# Antibody Fv mutants against a bacterial DUF1801 protein

This site on a bacterial DUF1801 domain-containing protein mixes exposed nonpolar side chains with flexible lysines and arginines. A binder has to bury surface here while compensating for any charged group it takes out of water.

Target: MATPKKAAPSKTATKPKKAPASKQDAGAFLAALDHPLKADIETVRKLILAASPEIAEGVKWNSLSFRHTDWFATVNLRSTTTIQLVMHTGAKVKDNPDFTIPDDTGLLVWLAKDRALATLGTGKTLKANTKAFTAIVKAWIKYV

Starting Fv: VH: QITLKESGPTLVKPTQTLTLTCTFSGFSLRLFMVGVSWIRQPPGKALEWLASIDWFDGNDYNPSLKSRLTVTKDTSKNQVVLTMTNMDPVDTATYYCAREDFGLFDYWGQGTLVTVSS VL: DIQMTQSPSSLSTSVGDRVTITCRASQDINDDLAWYQQKPGKAPKLLIYDADRLQSGVASRFSGSGSGTDFTFTISSLQPEDVATYFCQQYYGLVFTFGQGTKLEIK

Predicted structure:
């Protein structure tokens, strides 16, 4: 398994960050990926990128990851039976009391103030979760 | 507060198996994205990553040492155990356990010097 | 394995001086690079992550820069307590590797 690990805290969006350097790496990473849920990972990739034109993709923490002003979502490649995304705010723990994500369908399991697991299923279940997950992504990136 | 402490023998003979225990507090391996790594440092030399174990029961090993290493966890005791077989004098080093967060080692134990000698 | 090569291997300079240490990766590692400080007899301490981000509780005189294969660690004004060995680490690959270290002394 690629070792998806917690990142150390990242700086806030107030400082310029170098351009998303990993876009070409994401394409090559996915092309080489040998994973039973590869097709569903491609679906989630497109879904996340479609949530905003400001979202970029890359390879971070040995997995497909997504960035707004900082990294905020990483695929859990150790999960071989369901699609899971680690939702986070990069390596930096943010003390933001306004950090609130509406989650009417209960897709998120919170592990810390700014770190949650989204379990989306596969196939038809993944498709059924599309609208709810897109709303979560759009809300999440307002804080990243 | 987050702490880690290594325990186990400080002297082993060549060919013996080393077993080290990392006891930690202030975090749990049941919690998402938390891992523990074993890292060693021979006297005066660079750090060498040995193995990791994480919340999802993912074990990763340094491939140059993989045949000699096993890492296990006991989440109820907040412990991680490293086993390294066929010890040799070149394995003399300070052995650390560290909390791993996305490949970064943000909290370390004090380390334990393991000497491999006849 | 991704090799990390630090330069210089040792450095002696004066309090107040600017210190620069470099680290080169054998392949593109994006910004997946950390810097650690290790004082004699102690475990390393994380200073910088993601090449240029300061760990919480770390003095602002420490900074980092770079992307790809070439990375730089800087102490803007050396203090006596900064005597230590400094290591870079990559976490881009599955196997985590460290630079050989730079021993920093005050002259």
């Amino acid at each position: 398994m690629a070792t998806p690990k917690k990142a150390a805290p990242s700086k806030t969006a107030t400082k310029p960050k170098k351009a998303p350097a990993s876009k070409q790496d994401a394409g090559a990473f996915l092309a080489a990926l040998d994973h039973p849920l590869k097709a569903d990972i491609e679906t989630v990739r497109k879904l996340i990128l479609a949530a905003s034109p400001e979202i970029a993709e890359g390879v971070k923490w040995n997995s497909l990851s997504f960035r707004h002003t900082d990294w905020f979502a990483t695929v859990n490649l150790r999960s071989t039976t369901t699609i899971q995304l680690v939702m986070h705010t990069g390596a930096k723990v943010k003390d933001n009391p306004d950090f609130t994500i509406p989650d009417d369908t209960g897709l998120l399991v919170w592990l810390a103030k700014d770190r949650a697991l989204a379990t989306l299923g596969t196939g038809k279940t993944l498709k059924a979760n599309t609208k709810a997950f897109t709303a979560i992504v759009k809300a999440w990136i307002k804080y990243v | 507060q987050i702490t880690l402490k290594e325990s186990g023998p400080t002297l082993v003979k060549p060919t013996q198996t080393l077993t080290l225990t990392c006891t930690f507090s202030g975090f749990s391996l049941r919690l998402f994205m938390v891992g523990v790594s074993w890292i060693r440092q021979p006297p005066g030399k660079a750090l060498e990553w040995l193995a990791s174990i994480d919340w999802f029961d993912g074990n990763d090993y340094n491939p140059s040492l993989k045949s000699r290493l096993t890492v296990t966890k006991d989440t109820s005791k907040n412990q991680v155990v490293l086993t390294m077989t066929n010890m040799d004098p070149v394995d003399t080093a300070t052995y650390y356990c560290a909390r791993e967060d996305f490949g970064l080692f943000d909290y370390w134990g004090q380390g334990t010097l393991v000497t491999v000698s006849s | 394995d991704i090799q990390m090569t630090q330069s210089p291997s040792s450095l002696s300079t004066s309090v107040g001086d600017r210190v620069t240490i470099t680290c080169r990766a054998s392949q593109d590692i994006n910004d997946d690079l950390a810097w650690y400080q290790q004082k004699p007899g102690k475990a390393p301490k994380l200073l910088i992550y993601d090449a240029d981000r300061l760990q919480s509780g770390v003095a602002s005189r420490f900074s980092g820069s770079g992307s790809g294969t070439d990375f730089t660690f800087t102490i803007s004004s050396l203090q006596p307590e900064d005597v230590a060995t400094y290591f870079c680490q990559q976490y881009y690959g599955l196997v985590f590797t460290f630079g050989q270290g730079t021993k920093l002394e005050i002259k």

All structures and binding effects are computed estimates, and none has been tested experimentally. Binder residues are marked HC (heavy chain) or LC (light chain), and unmarked residues belong to the target. Numbering runs sequentially along each chain and follows no antibody scheme.

## The rim and the surface around Trp61

The first mutant, HC R30P + HC D60A + LC L94P, scores above the starting design and becomes the running best. HC Ala60 gives up a salt bridge to Arg78, LC Pro94 loses the leucine's packing against Asn62, and HC position 30 has no lasting contact before or after. These losses do not explain the gain. The pose shifts, perhaps because the prolines reshape their loops, but no single mutation can take the credit.

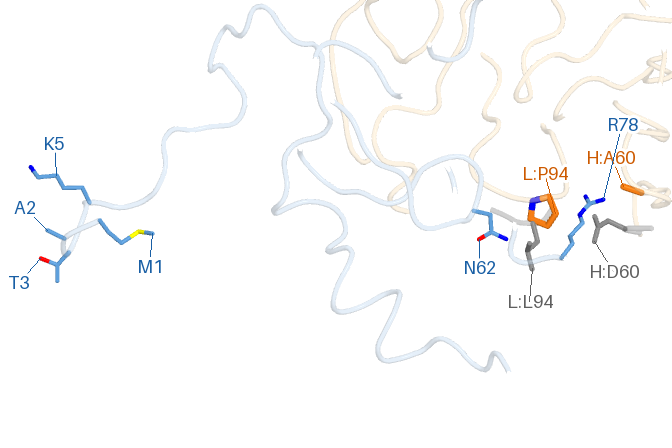
HC D60A and LC L94P with target Arg78 and Asn62, showing old side chains in gray, new ones in orange and target residues in blue. Dashes in these pictures mark polar contacts in a single prediction; the text counts only contacts that most of the models share.

With HC F32E + HC M33D + HC D54E, predicted affinity falls. In the running best, HC Phe32 rests on Val86, Leu111 and Leu117 and makes a backbone hydrogen bond to Arg115, while HC Met33 meets Trp61 and HC Asp54 pairs with Arg78. The mutant cannot be placed reliably on the target. Two carboxylates facing nonpolar surface are a plausible cause, though the longer acid at HC position 54 may also fit poorly.

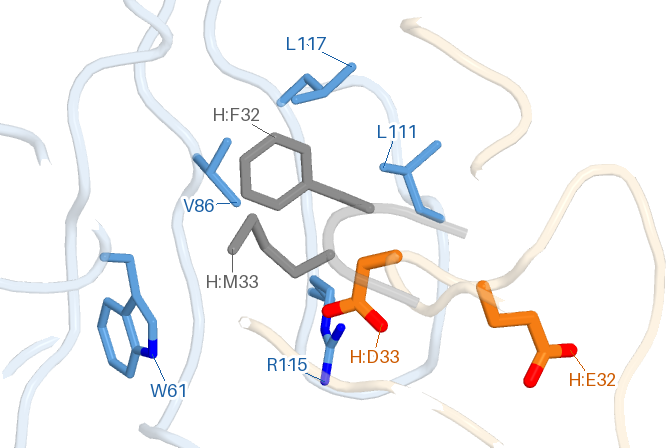
HC F32E and HC M33D overlaid on the running best's pose, with target Trp61, Val86, Leu111, Arg115 and Leu117.

HC F102W + LC D52E scores far below the running best. HC Phe102 sits among Trp61, His88, Ala91 and Arg115, with a backbone hydrogen bond to Trp61, whereas LC Asp52 has no steady partner at this stage. The mutant's binding mode is uncertain. An indole may be too large for the phenyl ring's space, but the two mutations are not tested separately.

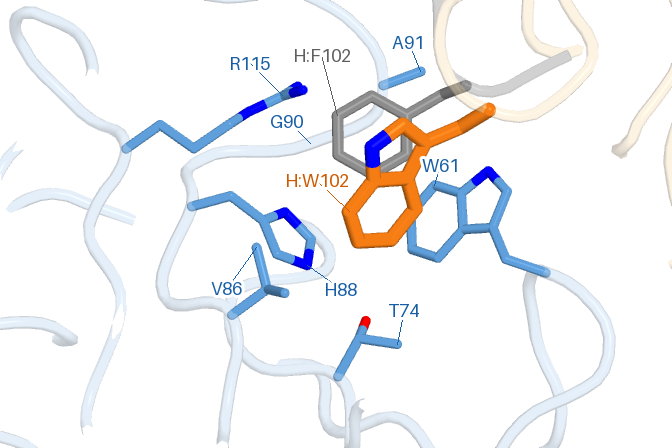
HC F102W with target Trp61, His88, Ala91 and Arg115.

Predicted affinity falls sharply for HC F32D alone. An aspartate replaces the ring that covers Val86, Leu111 and Leu117, and no dependable pose emerges. The likely cost is stripping water from a charge against hydrocarbon, which also fits the earlier mutant carrying glutamate here.

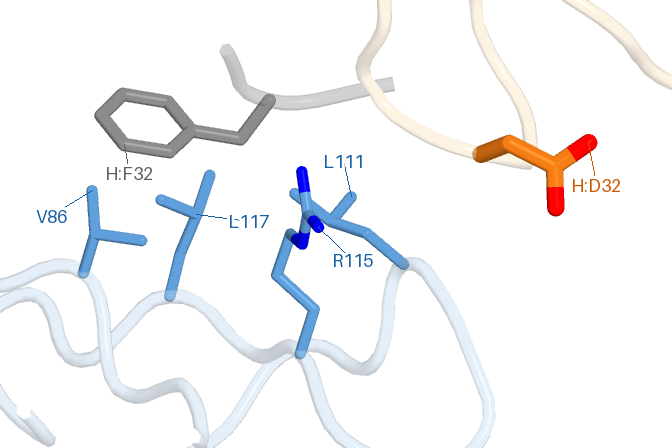
HC F32D overlaid on the running best's pose, with target Val86, Leu111, Arg115 and Leu117.

## The faces toward Lys60, Asp70 and Asn76

LC D32W + LC R53A scores far below the running best. The mutations remove both the salt bridge from LC Asp32 to Lys60 and the one from LC Arg53 to Asp70. Neither replacement can form an ion pair, which may account for the loss, although the new contacts are too uncertain to read.

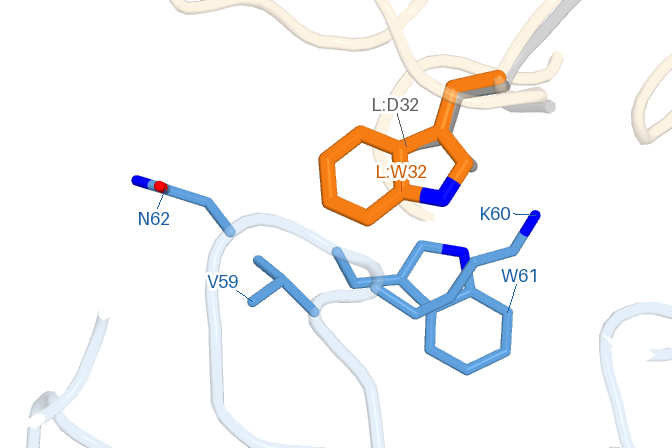
LC D32W overlaid on the running best's pose, with target Val59, Lys60, Trp61 and Asn62.

For HC W55D + LC R53K, predicted affinity falls steeply. HC Trp55 only grazes Asn76, and lysine keeps the charge that LC Arg53 offers Asp70, so the old contacts explain little, and the mutant has no settled pose. The tryptophan may support its own loop, or the salt bridge may need arginine's geometry.

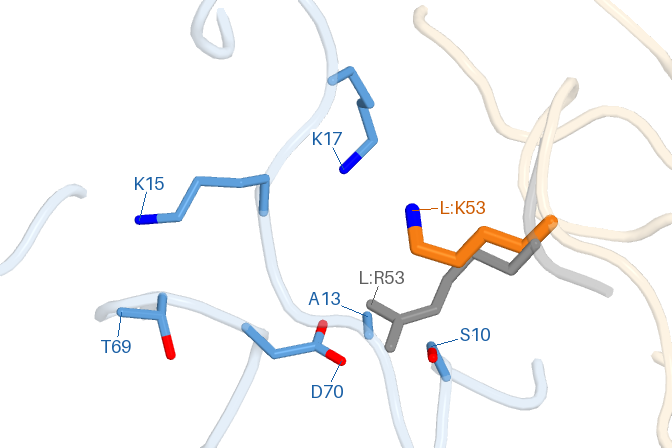
LC R53K with target Lys17, Thr69 and Asp70.

The mutant LC D32Y + LC Y49D + LC Q55W also scores far below the running best, which remains the first mutant. It removes the acid facing Lys60 and the framework tyrosine lying against Ala91 and Lys92, and adds bulk where LC Gln55 has no regular contact. With the resulting complex poorly defined, any of the three could contribute.

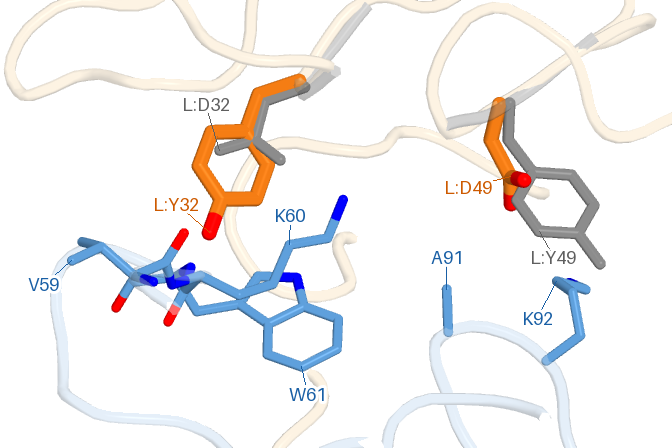
LC D32Y and LC Y49D overlaid on the running best's pose, with target Lys60, Ala91 and Lys92.

## CDR-H1 and CDR-L1

With HC F32P, predicted affinity rises sharply, and this mutant becomes the running best. Proline keeps the contacts with Val86, Leu111 and Leu117 and the backbone hydrogen bond to Arg115. The pose shifts, and HC Leu31 gains packing against Arg115. Unlike the two acids tried here, proline is nonpolar, and its compact, rigid ring may seat the loop better than phenylalanine does.

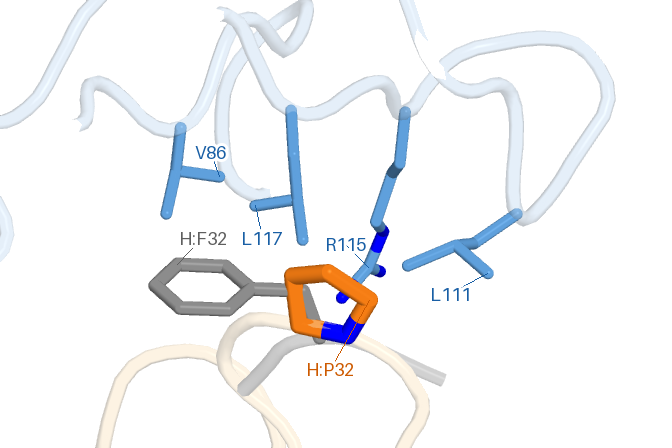
HC F32P with target Val86, Leu111, Arg115 and Leu117.

HC G58D + LC D28E + LC D31W scores below the new running best. LC position 31 trades a salt bridge to Lys60 for packing on Trp71, HC position 58 loses its faint contact with Arg78, and LC position 28 stays unengaged. The altered pose also moves LC Arg53 away from the like charge of Lys94. The lost ion pair may outweigh both that relief and the new packing.

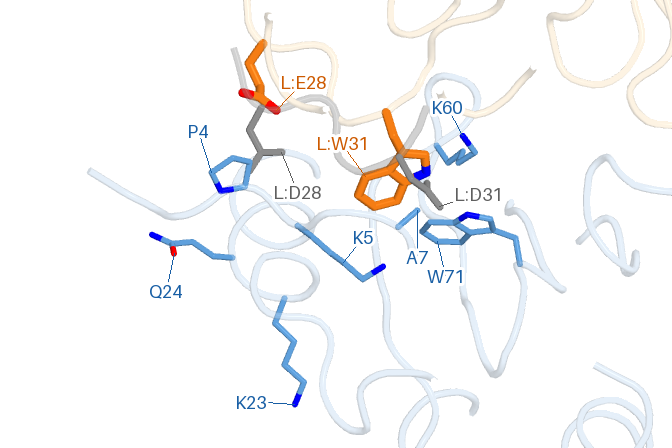
LC D31W and LC D28E with target Lys23, Gln24, Lys60 and Trp71.

On its own, LC D32W makes predicted affinity fall by a large margin. The tryptophan lies against Val59 and Lys60 in a shifted pose, but the aspartate's salt bridge to Lys60 is gone. Charge pairing appears to matter more than aromatic surface here, consistent with both earlier mutants that replace this acid.

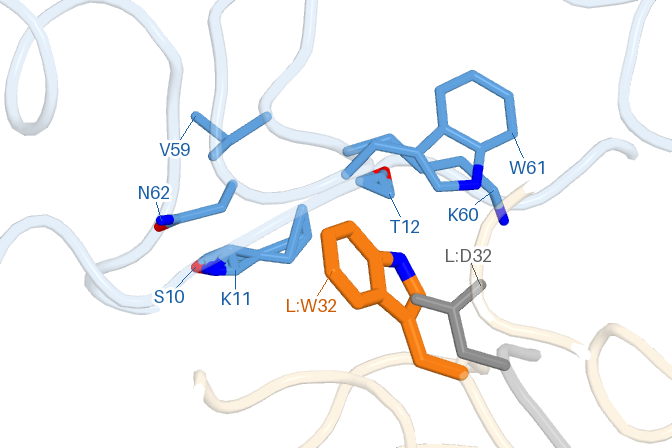
LC D32W with target Val59, Lys60, Trp61 and Asn62.

## CDR-H2, CDR-H3 and their neighbors

HC M33G + HC G58E + HC G103M scores below the running best. As the pose adjusts, HC Glu58 packs against Arg78, HC Met103 against Trp61 and HC Pro32 against Arg115. However, HC Met33's contacts with Trp61 and Val86 give way to a glycine that merely brushes Arg115. Uncovering that nonpolar surface plausibly costs more than the additions return.

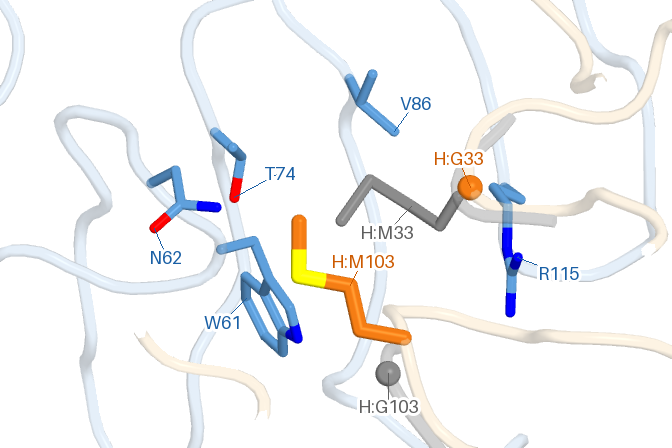
HC M33G and HC G103M with target Trp61, Val86 and Arg115.

Predicted affinity rises with HC A60D + HC G103K, which is carried forward as the running best. HC Asp60 restores the salt bridge to Arg78, and the shifted pose lets HC Asp54 pack against the same arginine. HC Lys103 lies on Trp61, presumably through its methylene chain, where glycine hardly reaches. Either mutation could drive the gain, especially since the first mutant improves despite losing this aspartate.

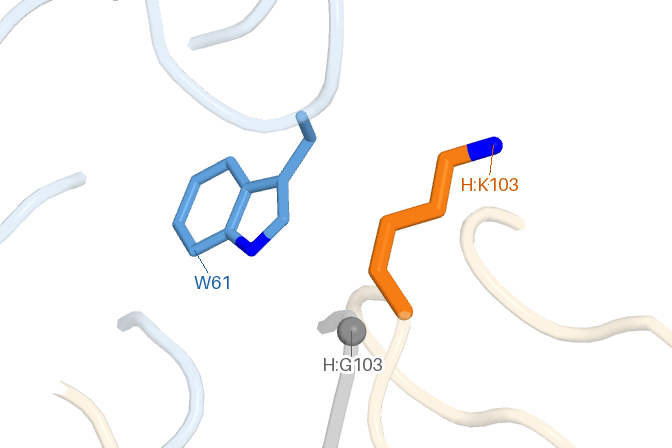
HC G103K with target Trp61.

HC L104I + LC D28S scores about level with the running best and is not kept. Only a marginal contact between HC Leu104 and Ala91 disappears, and neither residue at LC position 28 engages the target steadily.

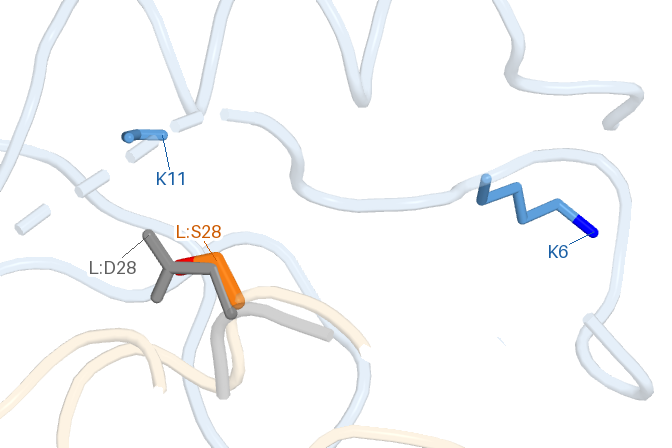
LC D28S with target Lys6 and Lys11.

After HC L31I + HC F56S, predicted affinity is essentially unchanged, so the running best stands. HC Ile31 only skims Leu111, Ala112 and Arg115, where leucine packs on Leu111 and Arg115. HC Ser56 keeps contact with Arg78 but loses Asn76 and Ser79. The thinner packing carries no clear penalty, which suggests some tolerance at these positions.

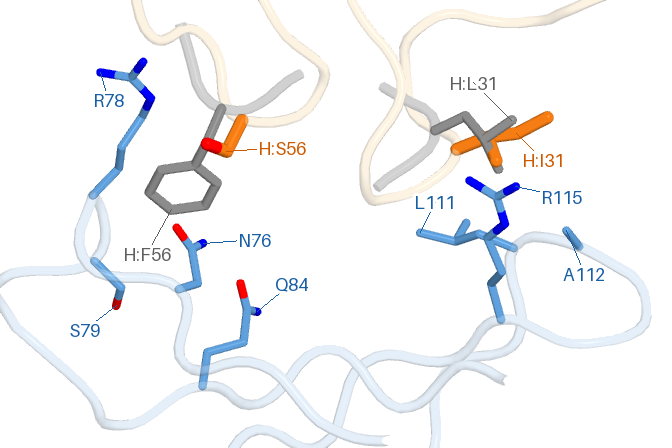
HC F56S and HC L31I with target Asn76, Arg78, Ser79, Leu111, Ala112 and Arg115.

## The whole interface

The overall best design carries HC R30P + HC F32P + HC G103K + LC L94P, with HC Asp60 back in place. It scores far above the start, and its interface is modeled with confidence.

Final Fv: VH: QITLKESGPTLVKPTQTLTLTCTFSGFSLPLPMVGVSWIRQPPGKALEWLASIDWFDGNDYNPSLKSRLTVTKDTSKNQVVLTMTNMDPVDTATYYCAREDFKLFDYWGQGTLVTVSS VL: DIQMTQSPSSLSTSVGDRVTITCRASQDINDDLAWYQQKPGKAPKLLIYDADRLQSGVASRFSGSGSGTDFTFTISSLQPEDVATYFCQQYYGPVFTFGQGTKLEIK

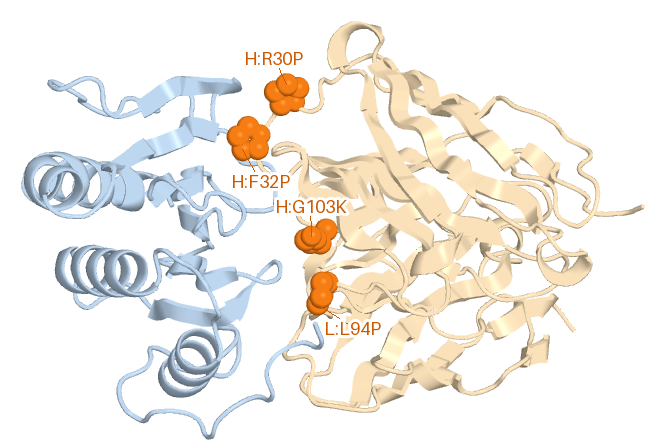
The final complex, with the target in pale blue, the binder in pale orange and side chains that differ from the start as orange spheres.

The predictions favor a nonpolar center. The clearest preference is for proline at HC position 32, against Val86, Leu111 and Leu117. HC Met33, HC Phe102 and HC Lys103 gather around Trp61, HC Trp55 now reaches Asn76, Val86 and Leu117, and LC Tyr49 covers Ala91 and Lys92, though these residues are tested only in combined mutants.

Around that center, the models favor complementary charge. LC Asp31, LC Asp32 and LC Asp50 surround Lys60, with the most direct evidence for LC Asp32. HC Asp54 and HC Asp60 pair with Arg78, HC Asp101 with Arg115, LC Asp52 with Lys18, and LC Arg53 with Asp70. The predictions argue against acids on the nonpolar patch and aromatics in place of the acids facing Lys60, and more tentatively against enlarging HC Phe102 or removing the side chain of HC Met33.